Interviewer: We begin with two sequences. The target is the pyrroloquinoline quinone biosynthesis peptide chaperone PqqD, from Actinomycetes: MVSQASVPRLRPGVRLTRDPARGELALLPEGVVVLNDTAAAVLARCDGASTVAEIVARLAAEYDDVCAADVTELLDRLARRRVVALDG
The starting binder is a nanobody, numbered straight along its chain: QVQLVESGGGLVQAGGSLRLSCAASGFSISYSDSHWYRQAPGKEREWVAAIIGGGGRIHYADSVKGRFTISRDNAKNTVYLQMNSLKPEDTAVYYCNVWEPVLNGVRIMYWGQGTQVTVSA

Structure prediction before any mutation:
Amino acid sequence: MVSQASVPRLRPGVRLTRDPARGELALLPEGVVVLNDTAAAVLARCDGASTVAEIVARLAAEYDDVCAADVTELLDRLARRRVVALDG
Amino acid sequence: QVQLVESGGGLVQAGGSLRLSCAASGFSISYSDSHWYRQAPGKEREWVAAIIGGGGRIHYADSVKGRFTISRDNAKNTVYLQMNSLKPEDTAVYYCNVWEPVLNGVRIMYWGQGTQVTVSA
């Protein structure tokens, strides 16, 4: 379960990239995640050292209507699919 | 853990039939877009069939219409490709490809490892 105190990191083998045709992507060993801009920004900050609360605070300076609940839901769903790992 | 595992391939004579399975784990296939692709040696990967979304809309490549049937069993979390009237040109590795909706604007695409189909004259 993801909380604001959780510390997310990308799992081994996951790489973020931009594709002209498909937009923001997370490359997986067996697949690809197509991301919206906000989701890509969240994942770019999943460094294993920032809490969800800290990530939300940084994103609020860049995006309208970013909230902890949306970031938490995104990370929870991606953690269940082994795209991110959570510490804390 | 998310996986797609294809099975059911093998060696068959022309005119024969095979049923391929793609078993998904770690997510529900019920609302996903599921595809079969195939790749013959020295050729590019070719789209074969699709079953799209929760409503299960079905599409086929012209080369397989009338011979192949895609289906989905939500209770078994599995997509099938029934291949009838097989021809030597159907020889290929067949791959399951699934697009899973996660959130608005976020989707995950998965590939299976493939299953070999060989059709002898």
Where on the target does it sit?

Designer: On an exposed strand, target residues Leu28 to Leu35, and the neighboring helix, which offers Asp70, Glu73, Leu74, Arg77 and Arg81. The binder's CDR3 does most of the work. Its backbone pairs with the strand at Val32, Val34 and Asn36, Ile108 and Met109 cover hydrophobic strand residues, and Glu100 forms a salt bridge with Arg81. Structures and verdicts alike are computed, not measured: each statement about binding is a prediction resting on a modeled interface.

Interviewer: Take G105H first, in CDR3.

Designer: Predicted affinity decreases sharply, so the working design stays as it is. Gly105 pairs backbone to backbone with target Asn36. His105 can't be placed with confidence, so its contacts are unknown. A likely reason is bulk: glycine has no side chain to accommodate, and histidine does.

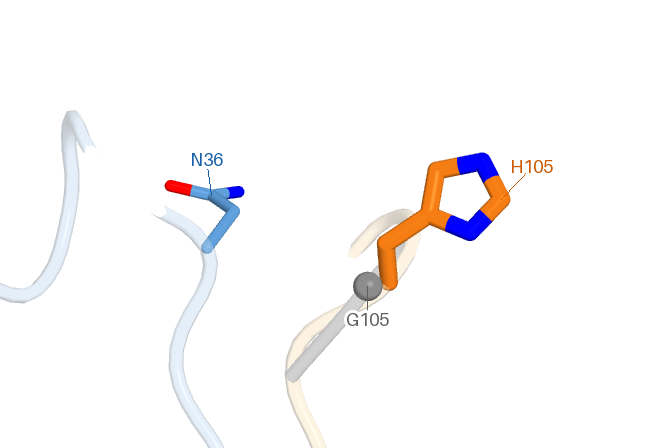
G105H beside target Asn36, with the old side chain in gray, the new one in orange and the target in blue. Throughout, dashed lines are the polar contacts of just the one model drawn; the discussion ignores those that don't recur across predictions.

Interviewer: Next, Y110H, near the end of CDR3.

Designer: This too brings a large decrease in predicted affinity, and the substitution is dropped. Tyr110 only grazes target Glu30, Gly31 and Arg81. His110 has no reliable modeled position. Histidine may offer less surface than tyrosine here, but the contacts don't settle it.

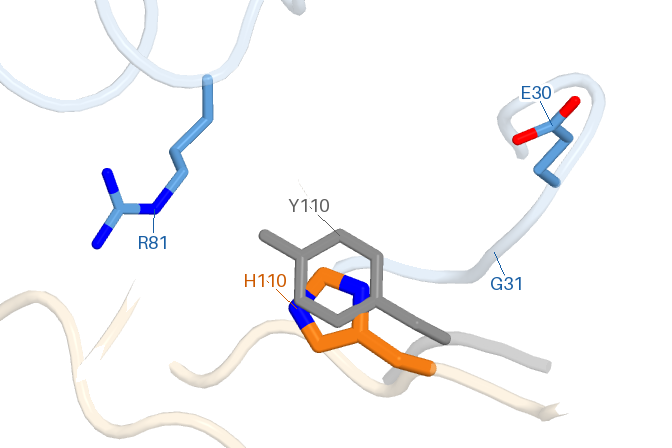
Y110H near target Glu30, Gly31 and Arg81.

Interviewer: I108L keeps the same number of atoms. Does the site notice?

Designer: It does: predicted affinity decreases, though not drastically, and isoleucine stays. Both side chains rest against target Val33 and Arg81, so the contact list doesn't explain the loss. Since size and polarity match, the difference probably lies in shape, with leucine branching one carbon further out.

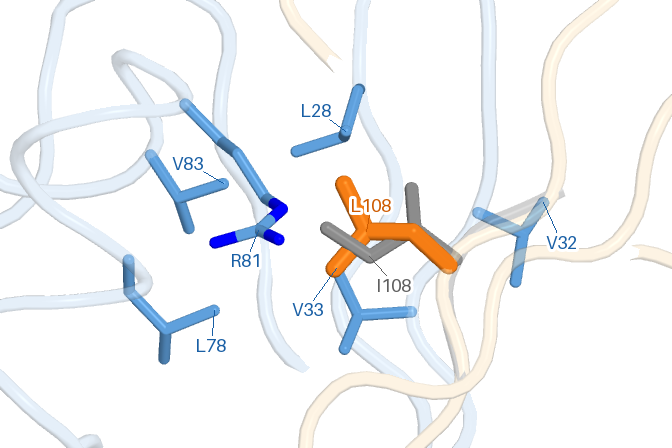
I108L among target residues including Leu28, Val33 and Arg81.

Interviewer: Now a double mutant, L103Q with R107K.

Designer: Predicted affinity decreases again, and neither substitution is kept. Leu103 touches Glu73, Leu74 and Arg77 on the target helix, while Gln103 keeps only Leu74. Lys107 retains the backbone pairing with target Val34. Glu100 also loses its packing against Arg81. Swapping a greasy side chain for a polar one probably hurts, but the pair can't be separated.

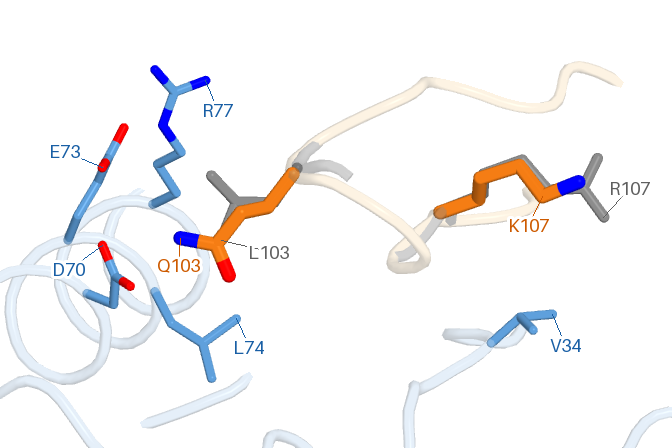
L103Q and R107K near target Val34, Asp70, Glu73, Leu74 and Arg77.

Interviewer: M109Y puts an aromatic ring against the strand.

Designer: The mutant falls behind the working design, with a decrease in predicted affinity. Met109 pairs with target Val32 through its backbone and covers it with its side chain. The model is unsure where Tyr109 goes. Perhaps the rigid ring fits less easily than methionine's flexible chain.

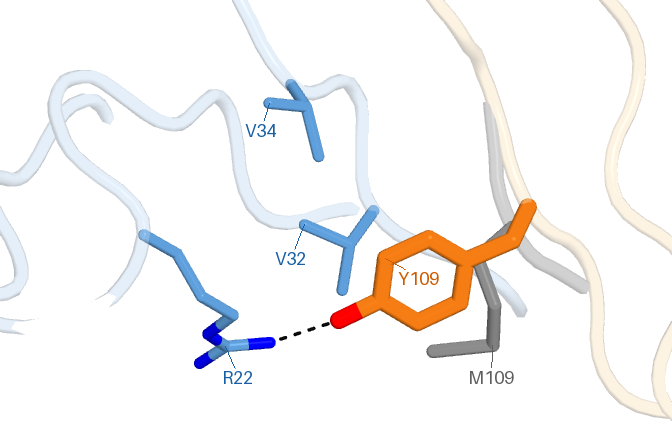
M109Y near target Arg22, Val32 and Val34.

Interviewer: Another pair: G54E in CDR2, and Y110T in CDR3.

Designer: Predicted affinity increases, and this mutant becomes the working design. Residue 54 has no steady target contact before or after. Thr110 gains a hydrogen bond to target Arg81, where Tyr110 merely grazed it. Phe27 now packs on Arg81 too, while Glu100 loses its packing there. Threonine's small polar side chain plausibly suits the arginine, but the two substitutions arrive together, so neither earns the credit alone.

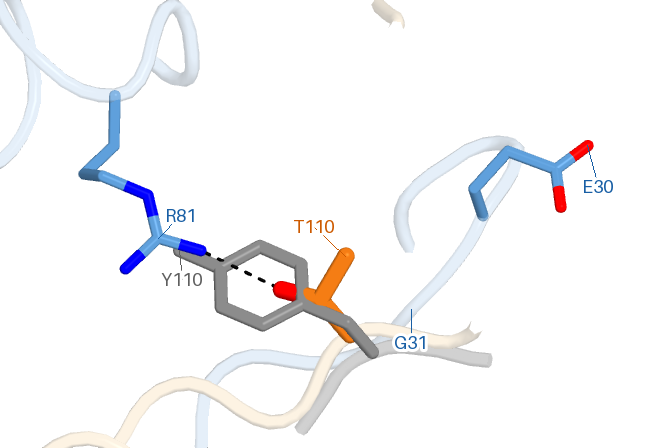
Y110T near target Glu30, Gly31 and Arg81.

Interviewer: S32A, in CDR1, removes a hydroxyl.

Designer: That increases predicted affinity, and Ala32 is carried forward. Neither serine nor alanine steadily touches the target. The visible change is elsewhere: Glu100 adds a salt bridge with target Arg77. Any link between the two would be indirect, and the contacts don't show one.

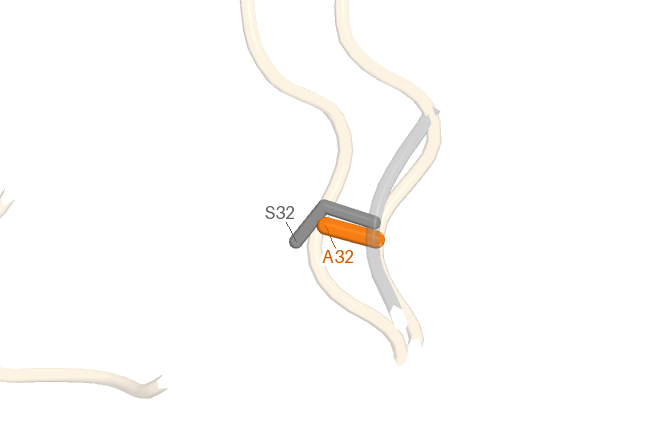
S32A in CDR1, with no target residue close enough to be drawn.

Interviewer: And S28T, also in CDR1?

Designer: Here predicted affinity decreases greatly, so Ser28 remains. Neither side chain has a steady target contact, and no other contact shifts. Threonine adds just one methyl group, and nothing in the interface explains so large a drop.

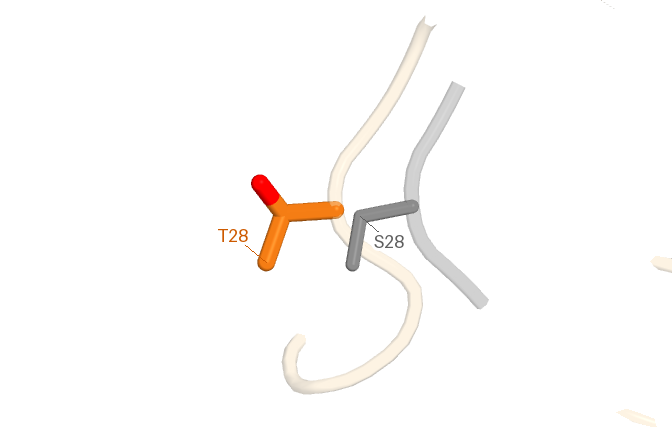
S28T in CDR1, with no target residue close enough to be drawn.

Interviewer: V102I adds one carbon to a residue facing the helix.

Designer: With it, predicted affinity increases, and Ile102 joins the working design. Both versions pack on target Arg77 and hydrogen-bond to it through the binder's backbone. Gln1 newly packs on Arg82, and Ile108 on Leu28. The larger hydrophobic side chain may fill space slightly better.

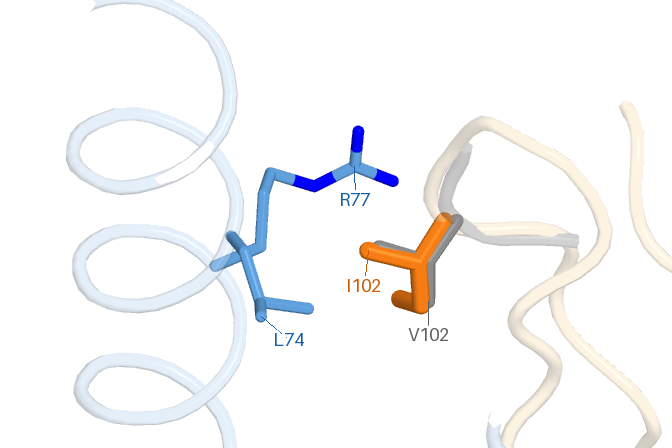
V102I near target Leu74 and Arg77.

Interviewer: Next come E100W and M109H together.

Designer: The double mutant suffers a large decrease in predicted affinity and is set aside. Glu100 bridges target Arg77 and Arg81, and Met109 covers Gly31 and Val32. Neither replacement has a trustworthy modeled position. Tryptophan carries no negative charge to offer two arginines, a likely part of the problem, but histidine's share can't be separated.

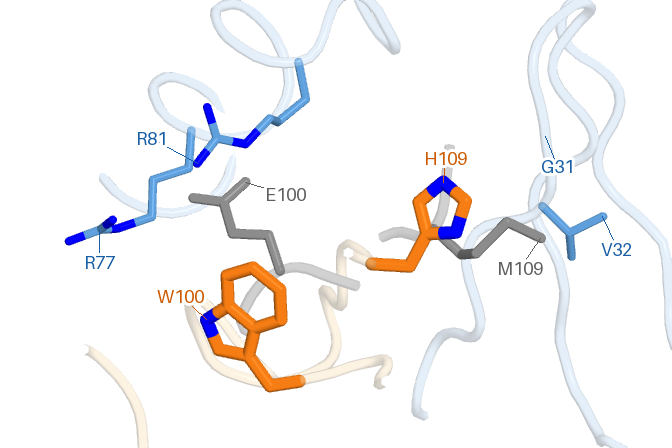
E100W and M109H near target Gly31, Val32, Arg77 and Arg81.

Interviewer: Back to position 108, this time with I108V.

Designer: Shortening it costs a great deal: predicted affinity decreases sharply, and isoleucine stays. Val108 still packs on target Val33 and Arg81 but loses Leu28. Gln3 also gives up its contacts with Arg81, while Val2, Leu103 and Gly105 gain some. The missing carbon probably leaves the hydrophobic patch less well covered.

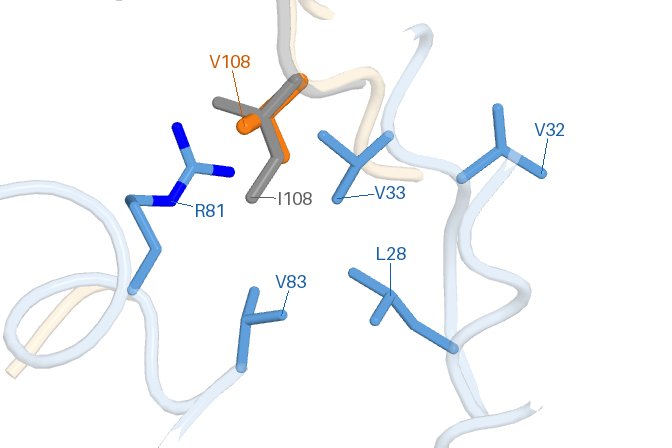
I108V among target residues including Leu28, Val33 and Arg81.

Interviewer: V106A makes a similar cut two residues earlier.

Designer: Another large decrease in predicted affinity, so Val106 is retained. It packs on target Leu35 and Leu74, linking strand and helix. Ala106 isn't confidently placed. Alanine is smaller and probably covers those leucines less well.

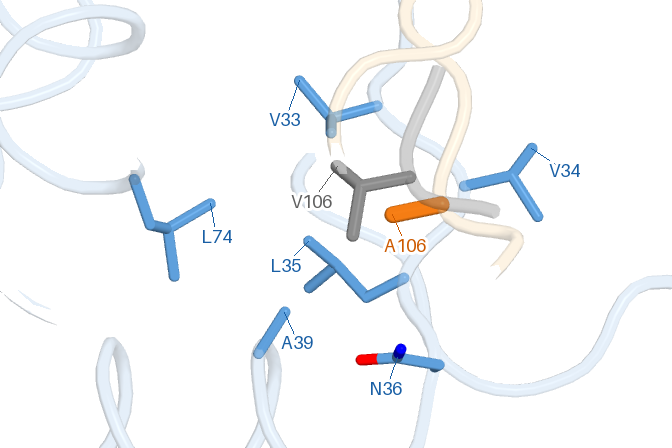
V106A near target residues including Leu35, Asn36 and Leu74.

Interviewer: N104A now comes with T110Y, which restores the starting tyrosine.

Designer: Predicted affinity drops a long way, and the working design is unchanged. Asn104 hydrogen-bonds to target Asp70, and Ala104 cannot, though its backbone still bonds to Asn36. Tyr110 grazes Arg81 instead of hydrogen-bonding to it, and Gln3 loses its Arg81 contacts. New contacts from Ile102, Leu103 and Gly105 don't make up for this. Lost polar partners are the likely cause, with the blame shared.

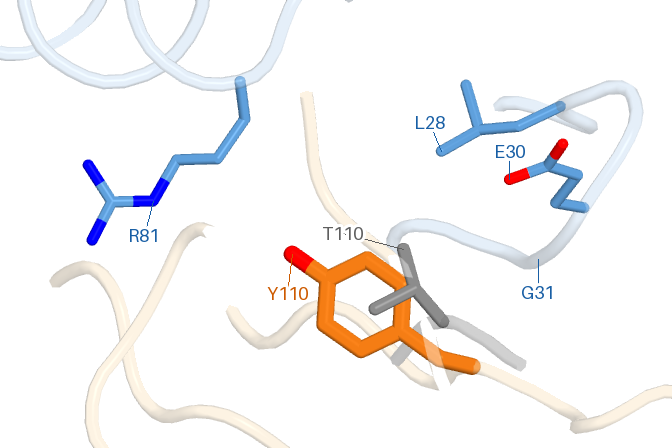
T110Y near target Leu28, Glu30, Gly31 and Arg81.

Interviewer: Then P101M with L103V.

Designer: The prediction is a decrease in affinity, and both original residues stay. Pro101 hydrogen-bonds to target Arg77 through its backbone, whereas Met101 has no steady contact. Val103 keeps Glu73 and Leu74 but loses Asp70. Gln3 also loses its hydrogen bonds to Arg81. Valine's shorter reach may contribute, but the pair hides which substitution matters more.

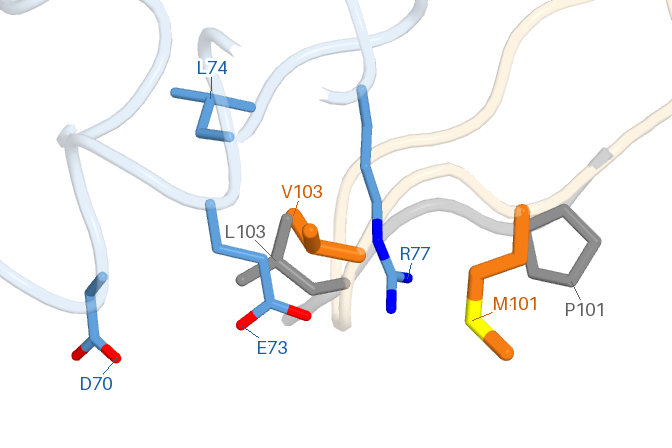
P101M and L103V near target Asp70, Glu73, Leu74 and Arg77.

Interviewer: E100A tests position 100 on its own.

Designer: Predicted affinity decreases heavily, and Glu100 stays. The glutamate bridges target Arg77 and Arg81. Alanine has no charge with which to do that, and its modeled position is uncertain besides. Losing the negative charge between two positive residues is the natural explanation.

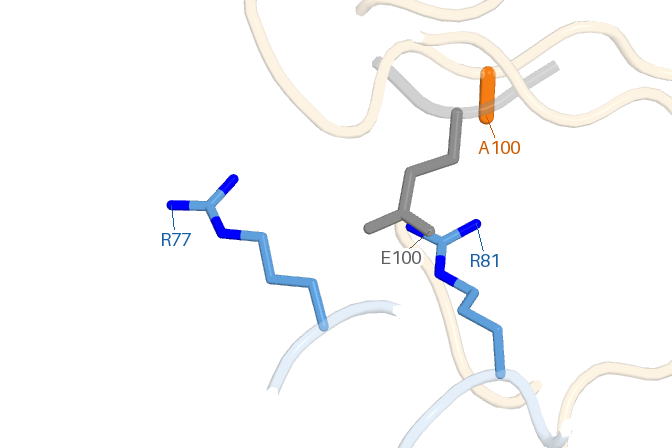
E100A near target Arg77 and Arg81.

Interviewer: F27Y and G105D come as a pair.

Designer: They leave predicted affinity lower than before, so the working design holds. Tyr27 still packs on target Arg81, and Asp105 even gains a hydrogen bond to Asn36. But Glu100 loses its bridge to Arg77, and the backbone bonds from Pro101 to Arg77 and from Asn104 to Asn36 disappear. One new polar contact probably doesn't repay those losses.

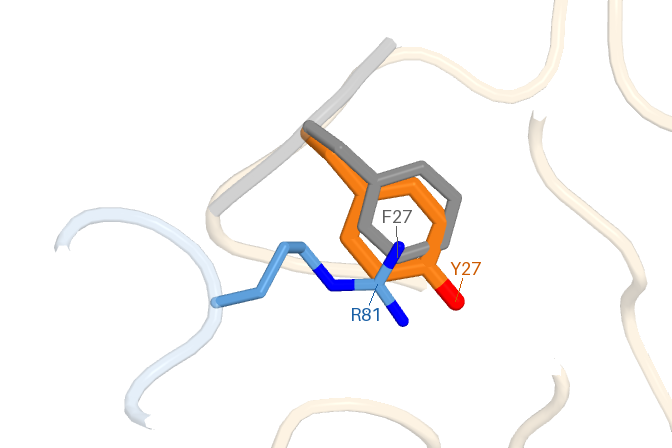
F27Y near target Arg81.

Interviewer: What about R107V, a strand-friendly residue facing a strand?

Designer: Predicted affinity decreases, and arginine remains. Val107 keeps the backbone pairing with target Val34 but no longer packs on it. Trp99 also lets go of Val34, and Glu100 and Pro101 lose contacts with Arg77. Arginine's long chain probably covers more of the strand than valine can.

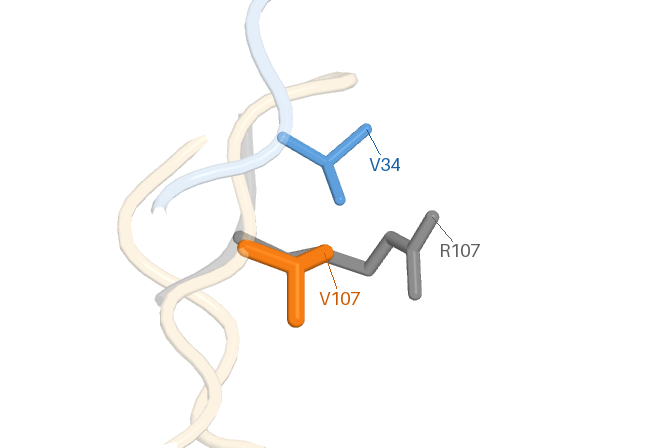
R107V near target Val34.

Interviewer: And P101R, a lone substitution at position 101?

Designer: It decreases predicted affinity, so proline stays. Arg101 has no steady target contact, and the backbone bond to target Arg77 is gone, as is Glu100's bridge to Arg77. Leu103 and Gly105 pick up contacts without rescuing the mutant. A flexible residue may hold this stretch of loop less firmly than proline does.

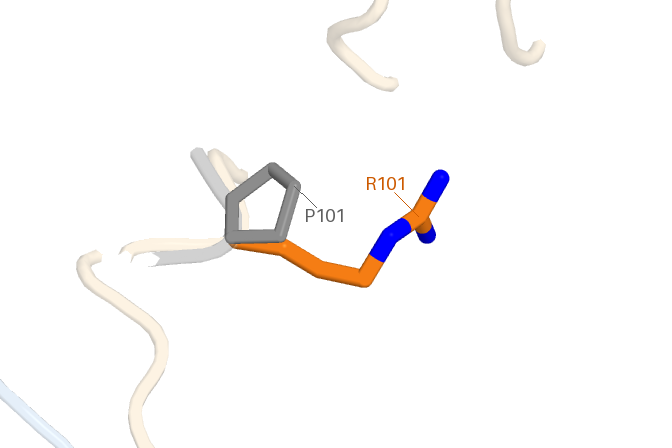
P101R in CDR3, with no target residue close enough to be drawn.

Interviewer: Which design comes out on top, then?

Designer: The one carrying G54E, Y110T, S32A and V102I, whose predicted affinity is far above the starting design's: QVQLVESGGGLVQAGGSLRLSCAASGFSISYADSHWYRQAPGKEREWVAAIIGEGGRIHYADSVKGRFTISRDNAKNTVYLQMNSLKPEDTAVYYCNVWEPILNGVRIMTWGQGTQVTVSA

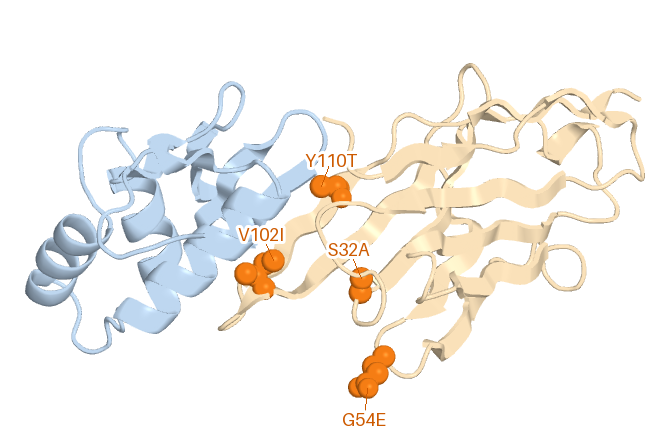
The whole complex, with the target in pale blue, the binder in pale orange and the side chains that differ from the start as orange spheres.

Interviewer: What does this target want from a binder?

Designer: The predictions favor a CDR3 that pairs with the target strand while reaching across to its helix. Position 100 needs a negative charge for Arg77 and Arg81, since alanine alone costs a lot. Positions 106 and 108 need valine and isoleucine: trimming either is costly, and even leucine at 108 loses ground. Isoleucine suits 102, against Arg77.

Methionine is favored at 109 over tyrosine, and arginine at 107 over valine. Proline is favored at 101, and glycine at 105, where histidine does badly. Leucine at 103 and asparagine at 104 look useful, but they are tested only in pairs. So does threonine at 110, which arrives with G54E.

What to avoid is losing charge opposite the arginines, shrinking the hydrophobic contacts or crowding the glycine. Caution also applies away from the interface: S32A helps and S28T hurts, and the contacts explain neither.